# Shaping a minibinder against the chaperone ShcF

The binder covered an exposed beta strand on ShcF, a type III chaperone from Pseudomonas, along with the loops at either end and a neighbouring hydrophobic patch bordered by helices.

Target sequence: MKTNFDRWVDALIARYKLPTPAGKQFEDEVYRFMVNDDIPVKIYGERDGCIYLHSTLGAYQDKYEGFSRELLQANDFSLKKPCLILGLDNQYNLILHARLLPADIEGAQGIASFEHFIDSSSAIKNHFNLK

Starting binder: RKLALKYVVRFRAKDDEHYEEIQSIIDRLDDAYDANDIEEFIDVALELAEEQADLLGFVGAVAEFDEENGIVSVYLEDEDGNLYAIVNAPFDLN

The two are predicted to dock like this:
């Protein structure tokens, strides 16, 4: 039986006209997409009732005065959903990630959540001039 | 506003080191895809699929190329003959 996660991924694949395979699902699987030639997105299957989005935005370098301060400000407290987190991995890549609840991936909301993540990734890459 | 997705890869990793190894394979998939090198893409996708088959306990991997539509599909196969798609990539044949 397909889970909400499976239905969501199928809907994304269909919406963007990627080949949709008939196939069984793994547990803890990761889906990886490349969006607009420059936004690698990973979708992590349900873990502890949550779904995760992750994107690597580009290498961190101290590009200008106040750069690190702006990164910290990007993680300011917010009640907006989904909560997007800009961080730095242990390879010094800037990343964007989000934790989604099952309701966030249902129906039209699911498409909107994915597209918001992509739009935010793009906006951050542009704002910080990453690439 | 239109988003363009190139292709999809589905995988499992057992730890962070393994994720890095898979990412290296995905980088090679990206290179082959951007070069429109279908043969190389299939070779790399099968390398990933055979590694994933070993990890997940599948009996093998199968690649199909739909020349009419330009679609590469790579699957893991279980002992019952069920297919689990792990790479689906449309190529521009023009």
């Amino acid at each position: 039986m397909k889970t909400n996660f499976d239905r969501w991924v199928d809907a994304l694949i269909a919406r963007y006209k990627l080949p949709t395979p008939a196939g069984k699902q793994f547990e803890d699987e990761v889906y990886r997409f490349m969006v607009n030639d420059d936004i690698p997105v990973k979708i992590y299957g349900e873990r502890d009732g949550c779904i995760y989005l992750h994107s690597t935005l580009g290498a961190y370098q101290d590009k200008y005065e106040g750069f690190s301060r702006e990164l910290l400000q990007a993680n300011d407290f917010s009640l907006k959903k989904p909560c997007l987190i800009l961080g730095l991995d242990n390879q010094y890549n800037l990343i964007l990630h989000a934790r989604l609840l099952p309701a966030d991936i249902e129906g039209a909301q699911g498409i909107a959540s994915f597209e918001h993540f992509i739009d935010s990734s793009s906006a951050i890459k542009n704002h910080f001039n990453l690439k | 506003r239109k988003l363009a997705l190139k292709y999809v890869v589905r995988f499992r990793a057992k730890d962070d080191e393994h994720y890095e190894e898979i990412q290296s394979i995905i980088d090679r998939l990206d290179d082959a895809y951007d070069a429109n090198d279908i043969e190389e893409f299939i070779d790399v996708a099968l390398e990933l699929a055979e590694e994933q088959a070993d990890l997940l306990g599948f009996v093998g991997a199968v690649a199909e190329f739909d020349e009419e539509n330009g679609i590469v599909s790579v699957y893991l196969e279980d002992e019952d003959g069920n297919l689990y798609a792990i790479v689906n990539a449309p190529f521009d044949l023009n």

All structures and binding effects here were predicted by computation, and none was measured. Each step was compared with the baseline, the best design up to that point.

## The N-terminal loop and first strand

Step 1 was L5I/K6R. Binder L5 lay against target Y16, L18, F33 and V35, while K6 paired with target M34's backbone and D37's charge. Predicted binding was unchanged, and the baseline stayed. Isoleucine lost only V35 and arginine kept lysine's contacts, suggesting that similar chemistry sufficed.

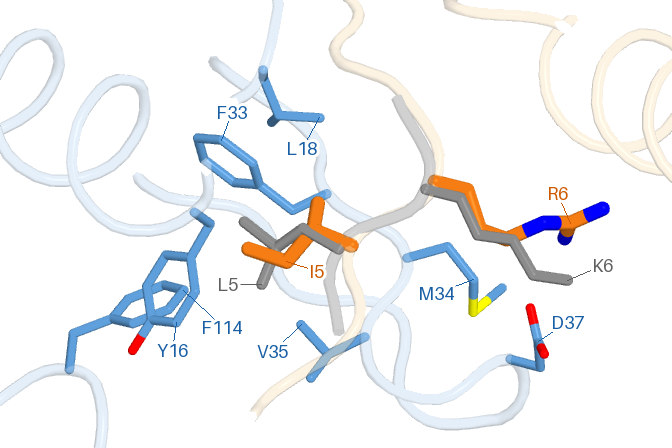
L5I/K6R, with old side chains in gray, new ones in orange, and target residues including Y16, F33 and D37 in blue. Each close-up shows one of several predicted models, with close polar atoms joined by dashes; a bond that most other predictions lack is treated as absent in the text.

Step 2, L3D/R10E, replaced a leucine touching target Y16, V35 and I118 and an arginine touching target F26, E29 and Y31. The predicted loss was large. No reliable pose emerged, but the new acids may have been repelled by target D119 and E29.

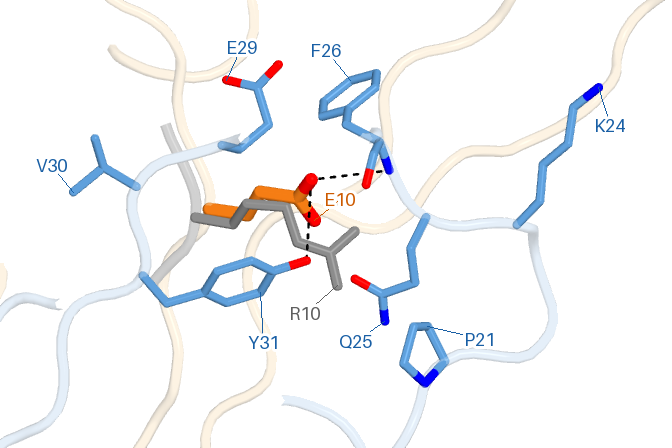
R10E beside target F26, E29 and Y31.

Step 3 combined R10K/F11Y/D30V/Y84W. Besides R10's contacts, this involved F11 on target V30, D30's salt bridge to target R32, and Y84 on target K24 and F26. It came out behind in the prediction. With the binder's placement uncertain, no single swap could be blamed.

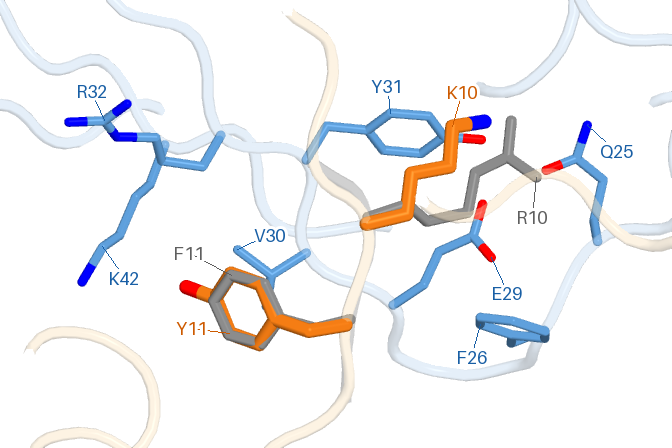
R10K and F11Y, laid onto the earlier pose, near target E29, V30 and Y31.

Step 4 was Y7S, at a first-strand tyrosine that only grazed target L18, R32 and F33. Predicted binding was greatly improved, making this the baseline. Serine hydrogen-bonded to target R32 and paired backbones with target M34. Removing the bulky ring probably let the two strands settle together.

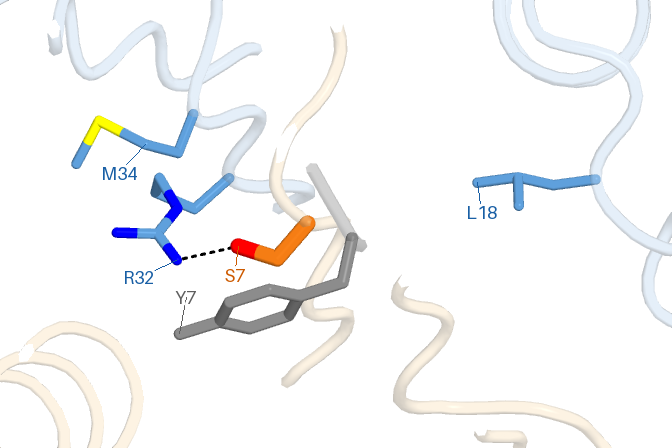
Y7S with target L18, R32 and M34.

## The strand pairing and its flanks

Step 5, A85S, added a hydroxyl to an alanine resting on target P21. It was predicted to be harmful. Serine gained a backbone hydrogen bond to target A22, but binder K6 lost its packing against target M34, and binder R10 its bond to target Q25. The local gain may have cost a better fit elsewhere.

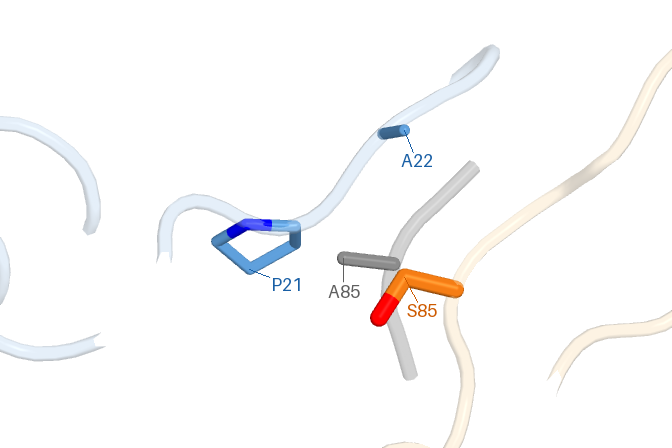
A85S beside target P21 and A22.

Step 6 tried S7L/V8I/F11A/L83Q. S7 bonded to target R32 and M34, V8 touched target L18 and F33, F11 covered target V30, and L83 brushed target A22. Predicted binding was reduced. The binder shifted, with positions 7 and 11 pairing to target R32 and D28 instead of M34 and V30, which suggested a slipped strand register.

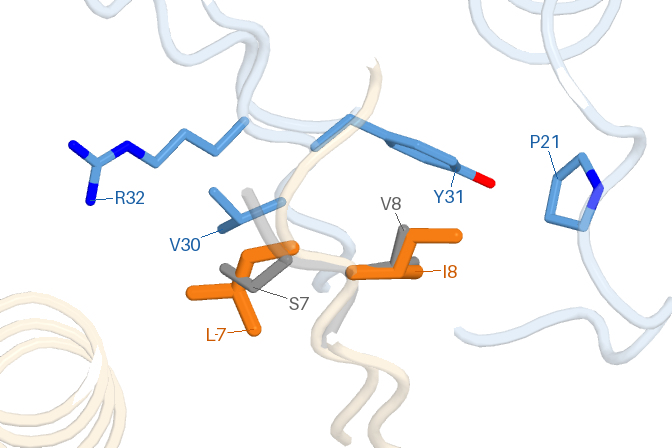
S7L and V8I near target Y31 and R32, with the old binder laid onto the new pose.

In step 7, A4K/S7Y/V9F/Y19L, the old residues hydrogen-bonded to target N36 (A4), M34 (S7), R32 (S7 and V9), and K42 and Y44 (Y19). The result was a predicted loss. Backbone pairing survived, but L19 offered only packing and position 7 lost its bond to R32. Either missing polar contact could have contributed.

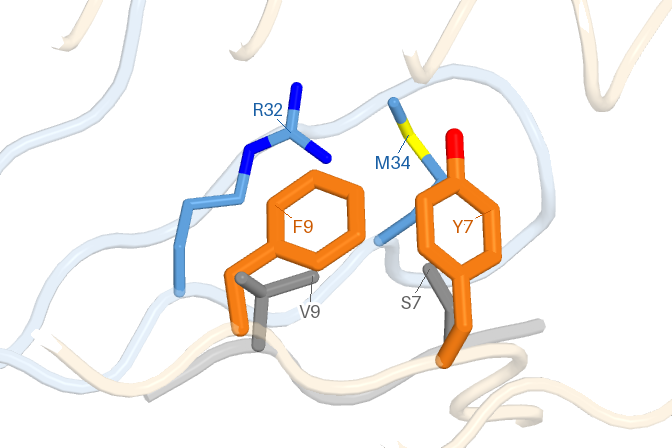
S7Y and V9F with target R32 and M34.

Step 8 was L3F/R10E/A85G/N88Y. L3 touched target Y16, E115 and I118, R10 formed a salt bridge with target E29, and A85 and N88 met target P21 and L18, respectively. The set was predicted to be very damaging and gave no trustworthy pose. As in step 2, reversing the charge beside E29 was a plausible cause.

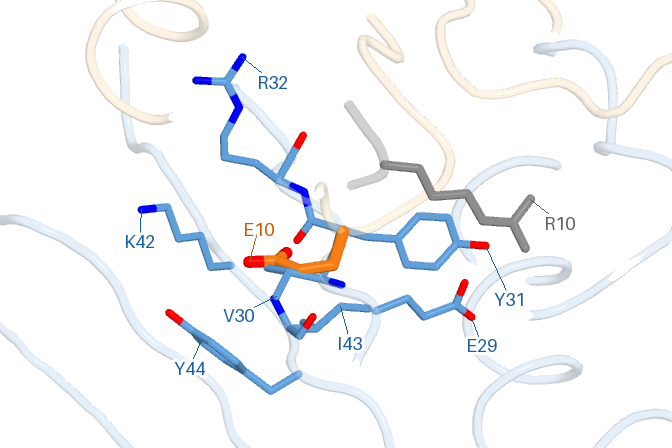
R10E, laid onto the earlier pose, near target E29, Y31 and R32.

Step 9, S7Y/Y19F, altered the residues hydrogen-bonding to target R32 and M34 and to target K42 and Y44. It came out far behind in the prediction. The pose moved, Y7 made only glancing contact, and F19 leaned on Y44 without hydrogen bonds. Binder K6 also lost its backbone bond to M34, so the ring at 7 may have disturbed the pairing.

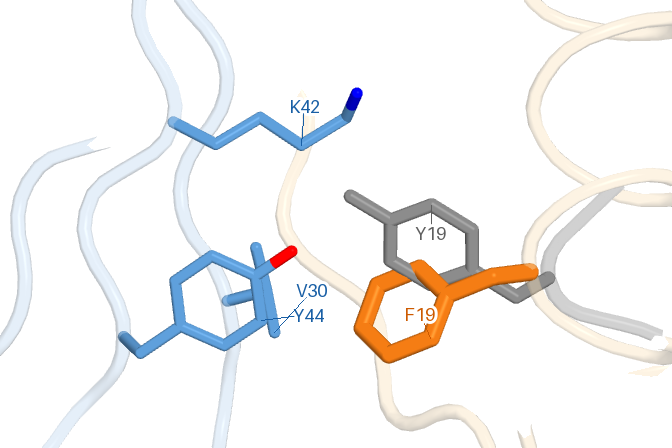
Y19F with target V30, K42 and Y44.

## The hydrophobic patch and the rim

Step 10 made R1S/L3N/A4K/P90K. R1 formed a salt bridge with target D119, L3 lay on target Y16, E115 and I118, A4 bonded to target N36, and P90 touched target L18. A predicted gain made this the baseline. S1 hydrogen-bonded to E115, and N3 to N36, E115 and D119, while K4 kept its backbone bonds and K90 scarcely reached L18. Neutral polar groups seemed to suit this acidic rim, though no swap was isolated.

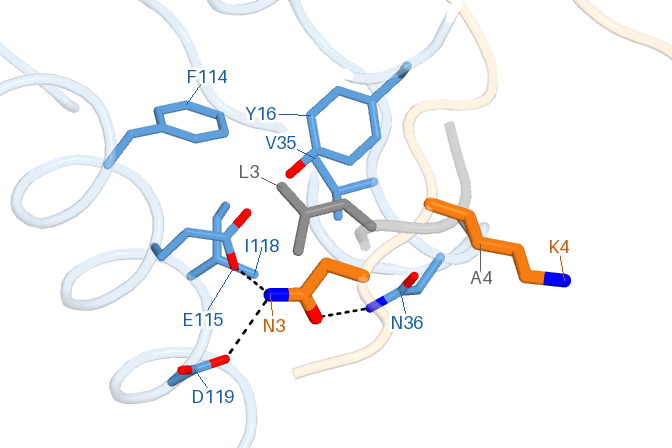
L3N and A4K near target N36, E115, I118 and D119.

Step 11 was K4A/V9I/E40A/A85S. K4 and V9 made backbone bonds to target N36 and R32, A85 touched target P21, and E40 had no lasting contact. The combination was predicted to be advantageous and was carried forward. I9 added packing against R32, perhaps helpfully, since branched side chains suit strands. A85S had been a predicted loss alone, so its effect was either outweighed or dependent on context.

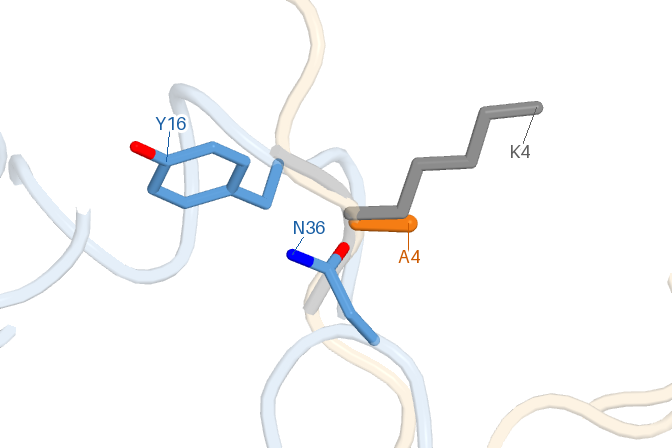
K4A beside target Y16 and N36.

Step 12 tried L5R/K6R/F11V/K90R. L5 nestled among target I13, Y16, L18 and F33, K6 held target M34 and D37, F11 covered target V30, and K90 skimmed L18. Predicted binding was sharply reduced, with no dependable pose. Burying a charge at position 5 was the likeliest problem, particularly as K6R had been tolerated earlier.

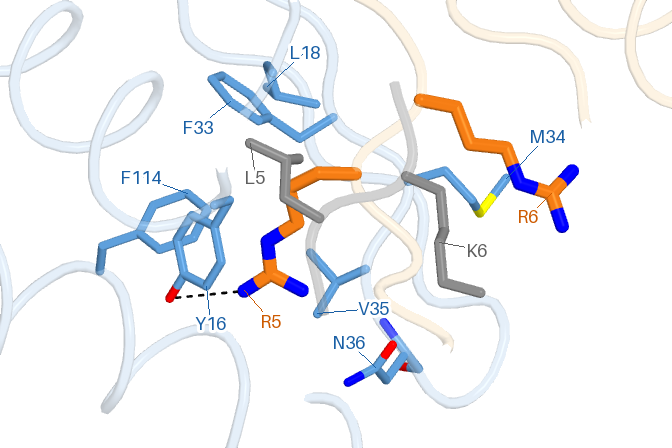
L5R and K6R near target Y16, L18, F33 and M34.

Step 13, D54E/L83E, changed an aspartate with no stable target contact and a leucine that just reached target A22 and G23. It came out ahead in the prediction and became the baseline. E83 made a backbone hydrogen bond to G23, and binder R12 gained packing against target D28 and E29. These loops may have fitted more closely, although the contacts did not explain a preference for glutamate.

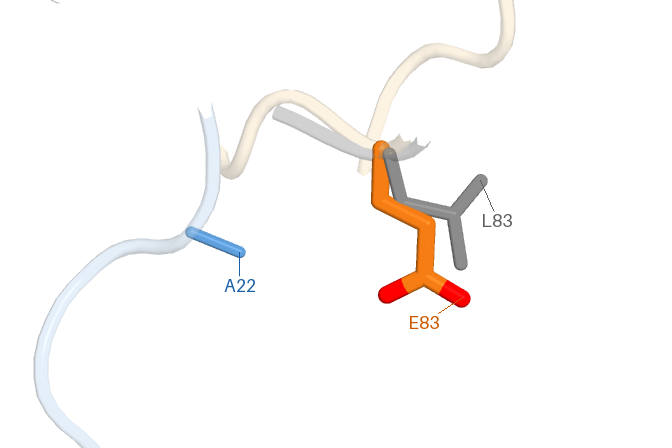
L83E beside target A22.

## Along the paired strand

Step 14 was N3L/L5W/S7Y/V8F. N3 bonded to target N36, E115 and D119, L5 and V8 shared target I13 and F33, and S7 paired with target M34. A large predicted loss followed. W5 reached further, to target L12 and F114, but position 3 lost its hydrogen bonds and binder S1 let go of E115. Added hydrophobic bulk apparently could not replace that polar network.

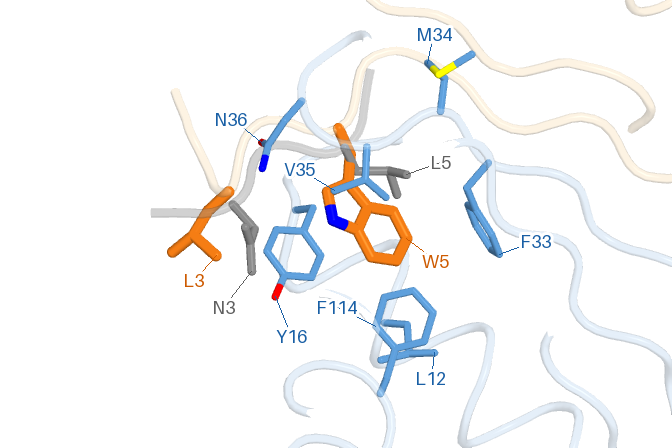
L5W and N3L near target L12, Y16, F33 and F114.

Step 15 made I9M/R12A/D30T/I71L. I9 and D30 both held target R32, R12 formed a salt bridge with target D28, and I71 touched target P19. The swaps were predicted to be very harmful. None of the four positions kept a stable contact, possibly because removing the salt bridges loosened this whole side.

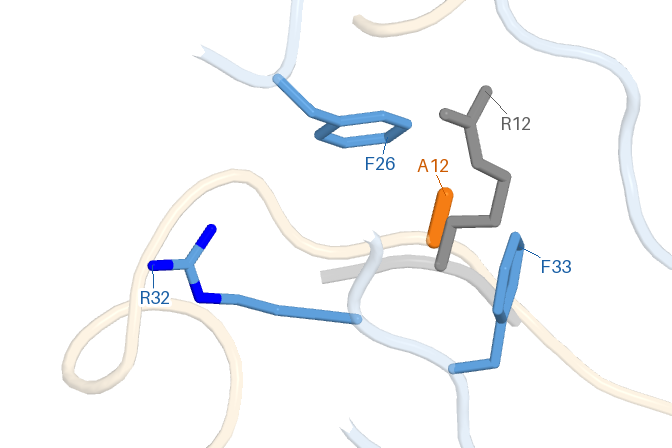
R12A with target F26, R32 and F33, the old binder laid onto the new pose.

Step 16, A4Q, lengthened a residue whose backbone bonded to target N36. It was predicted to be harmless but was not adopted. The same bonds remained, as they had with lysine, so the backbone probably did the work here.

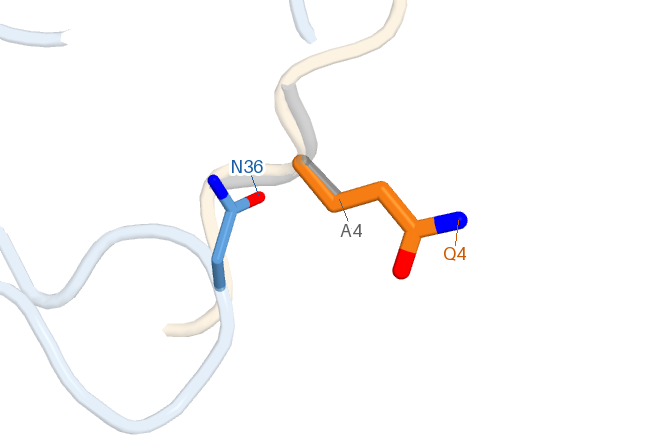
A4Q beside target N36.

Step 17 was K6E/N88S. K6 paired with target M34 and formed a salt bridge with target D37, while N88 bonded to target P19. Predicted binding was essentially unchanged, and the baseline stayed. S88 kept only faint contact, while E6 retained the M34 pairing and hydrogen-bonded to the backbone of target N36 and D37, perhaps offsetting the lost salt bridge.

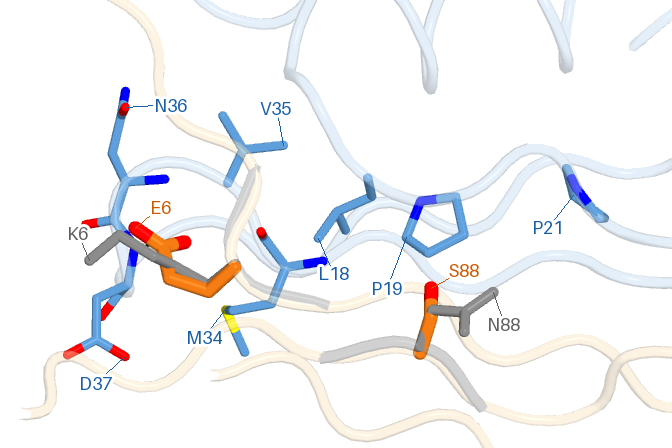
K6E/N88S with target P19, M34, N36 and D37.

Step 18, L5F/F11K, changed the leucine among target I13, Y16, L18 and F33 and the ring on target V30. Predicted binding was strongly reduced, and the binder could not be placed reliably. Crowding at 5 or lost hydrophobic cover at 11 could each have been responsible.

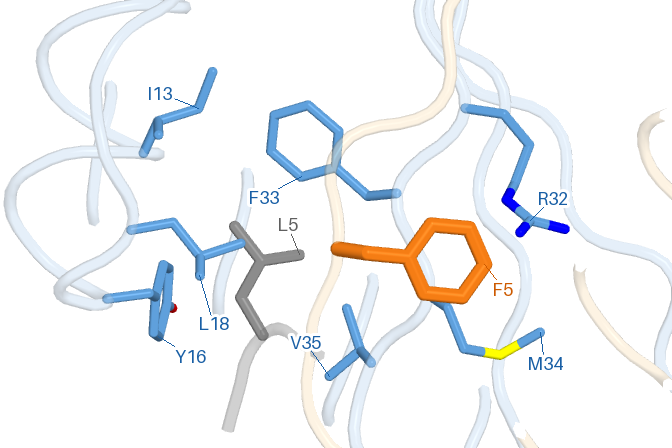
L5F, laid onto the earlier pose, near target I13, Y16, L18 and F33.

## The whole interface

The best design came from step 13 and carried R1S/L3N/Y7S/V9I/E40A/D54E/L83E/A85S/P90K. It was far ahead of the start in the prediction, with a confidently modelled interface.

Final binder: SKNALKSVIRFRAKDDEHYEEIQSIIDRLDDAYDANDIEAFIDVALELAEEQAELLGFVGAVAEFDEENGIVSVYLEDEDGNEYSIVNAKFDLN

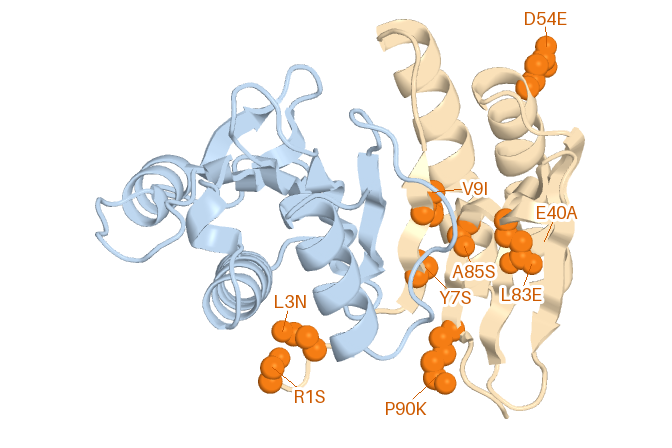
The final complex, with the target in pale blue, the binder in pale orange and side chains that differ from the start as orange spheres.

The predictions favored a binder whose residues 4 to 11 paired backbones with target N36, M34, R32 and V30, with a small serine at 7. Leucine or isoleucine at 5 and valine at 8 suited the hydrophobic patch, and phenylalanine at 11 covered target V30. Around this core, the favored design placed neutral polar residues at 1 and 3 near target E115 and D119, arginines at 10 and 12 against target E29 and D28, aspartate at 30 against target R32, and tyrosine at 19 by target K42 and Y44. Binder residues 83 to 85 lined the target loop from P21 to F26.

Positions 4 and 6 tolerated different side chains. The predictions argued against bulk at 7, charged or aromatic residues at 5, an acid at 10, and stripping the polar groups from 12, 19 or 30. Of those warnings, only the one for position 7 rested on a single swap, and the rest were inferred from combinations.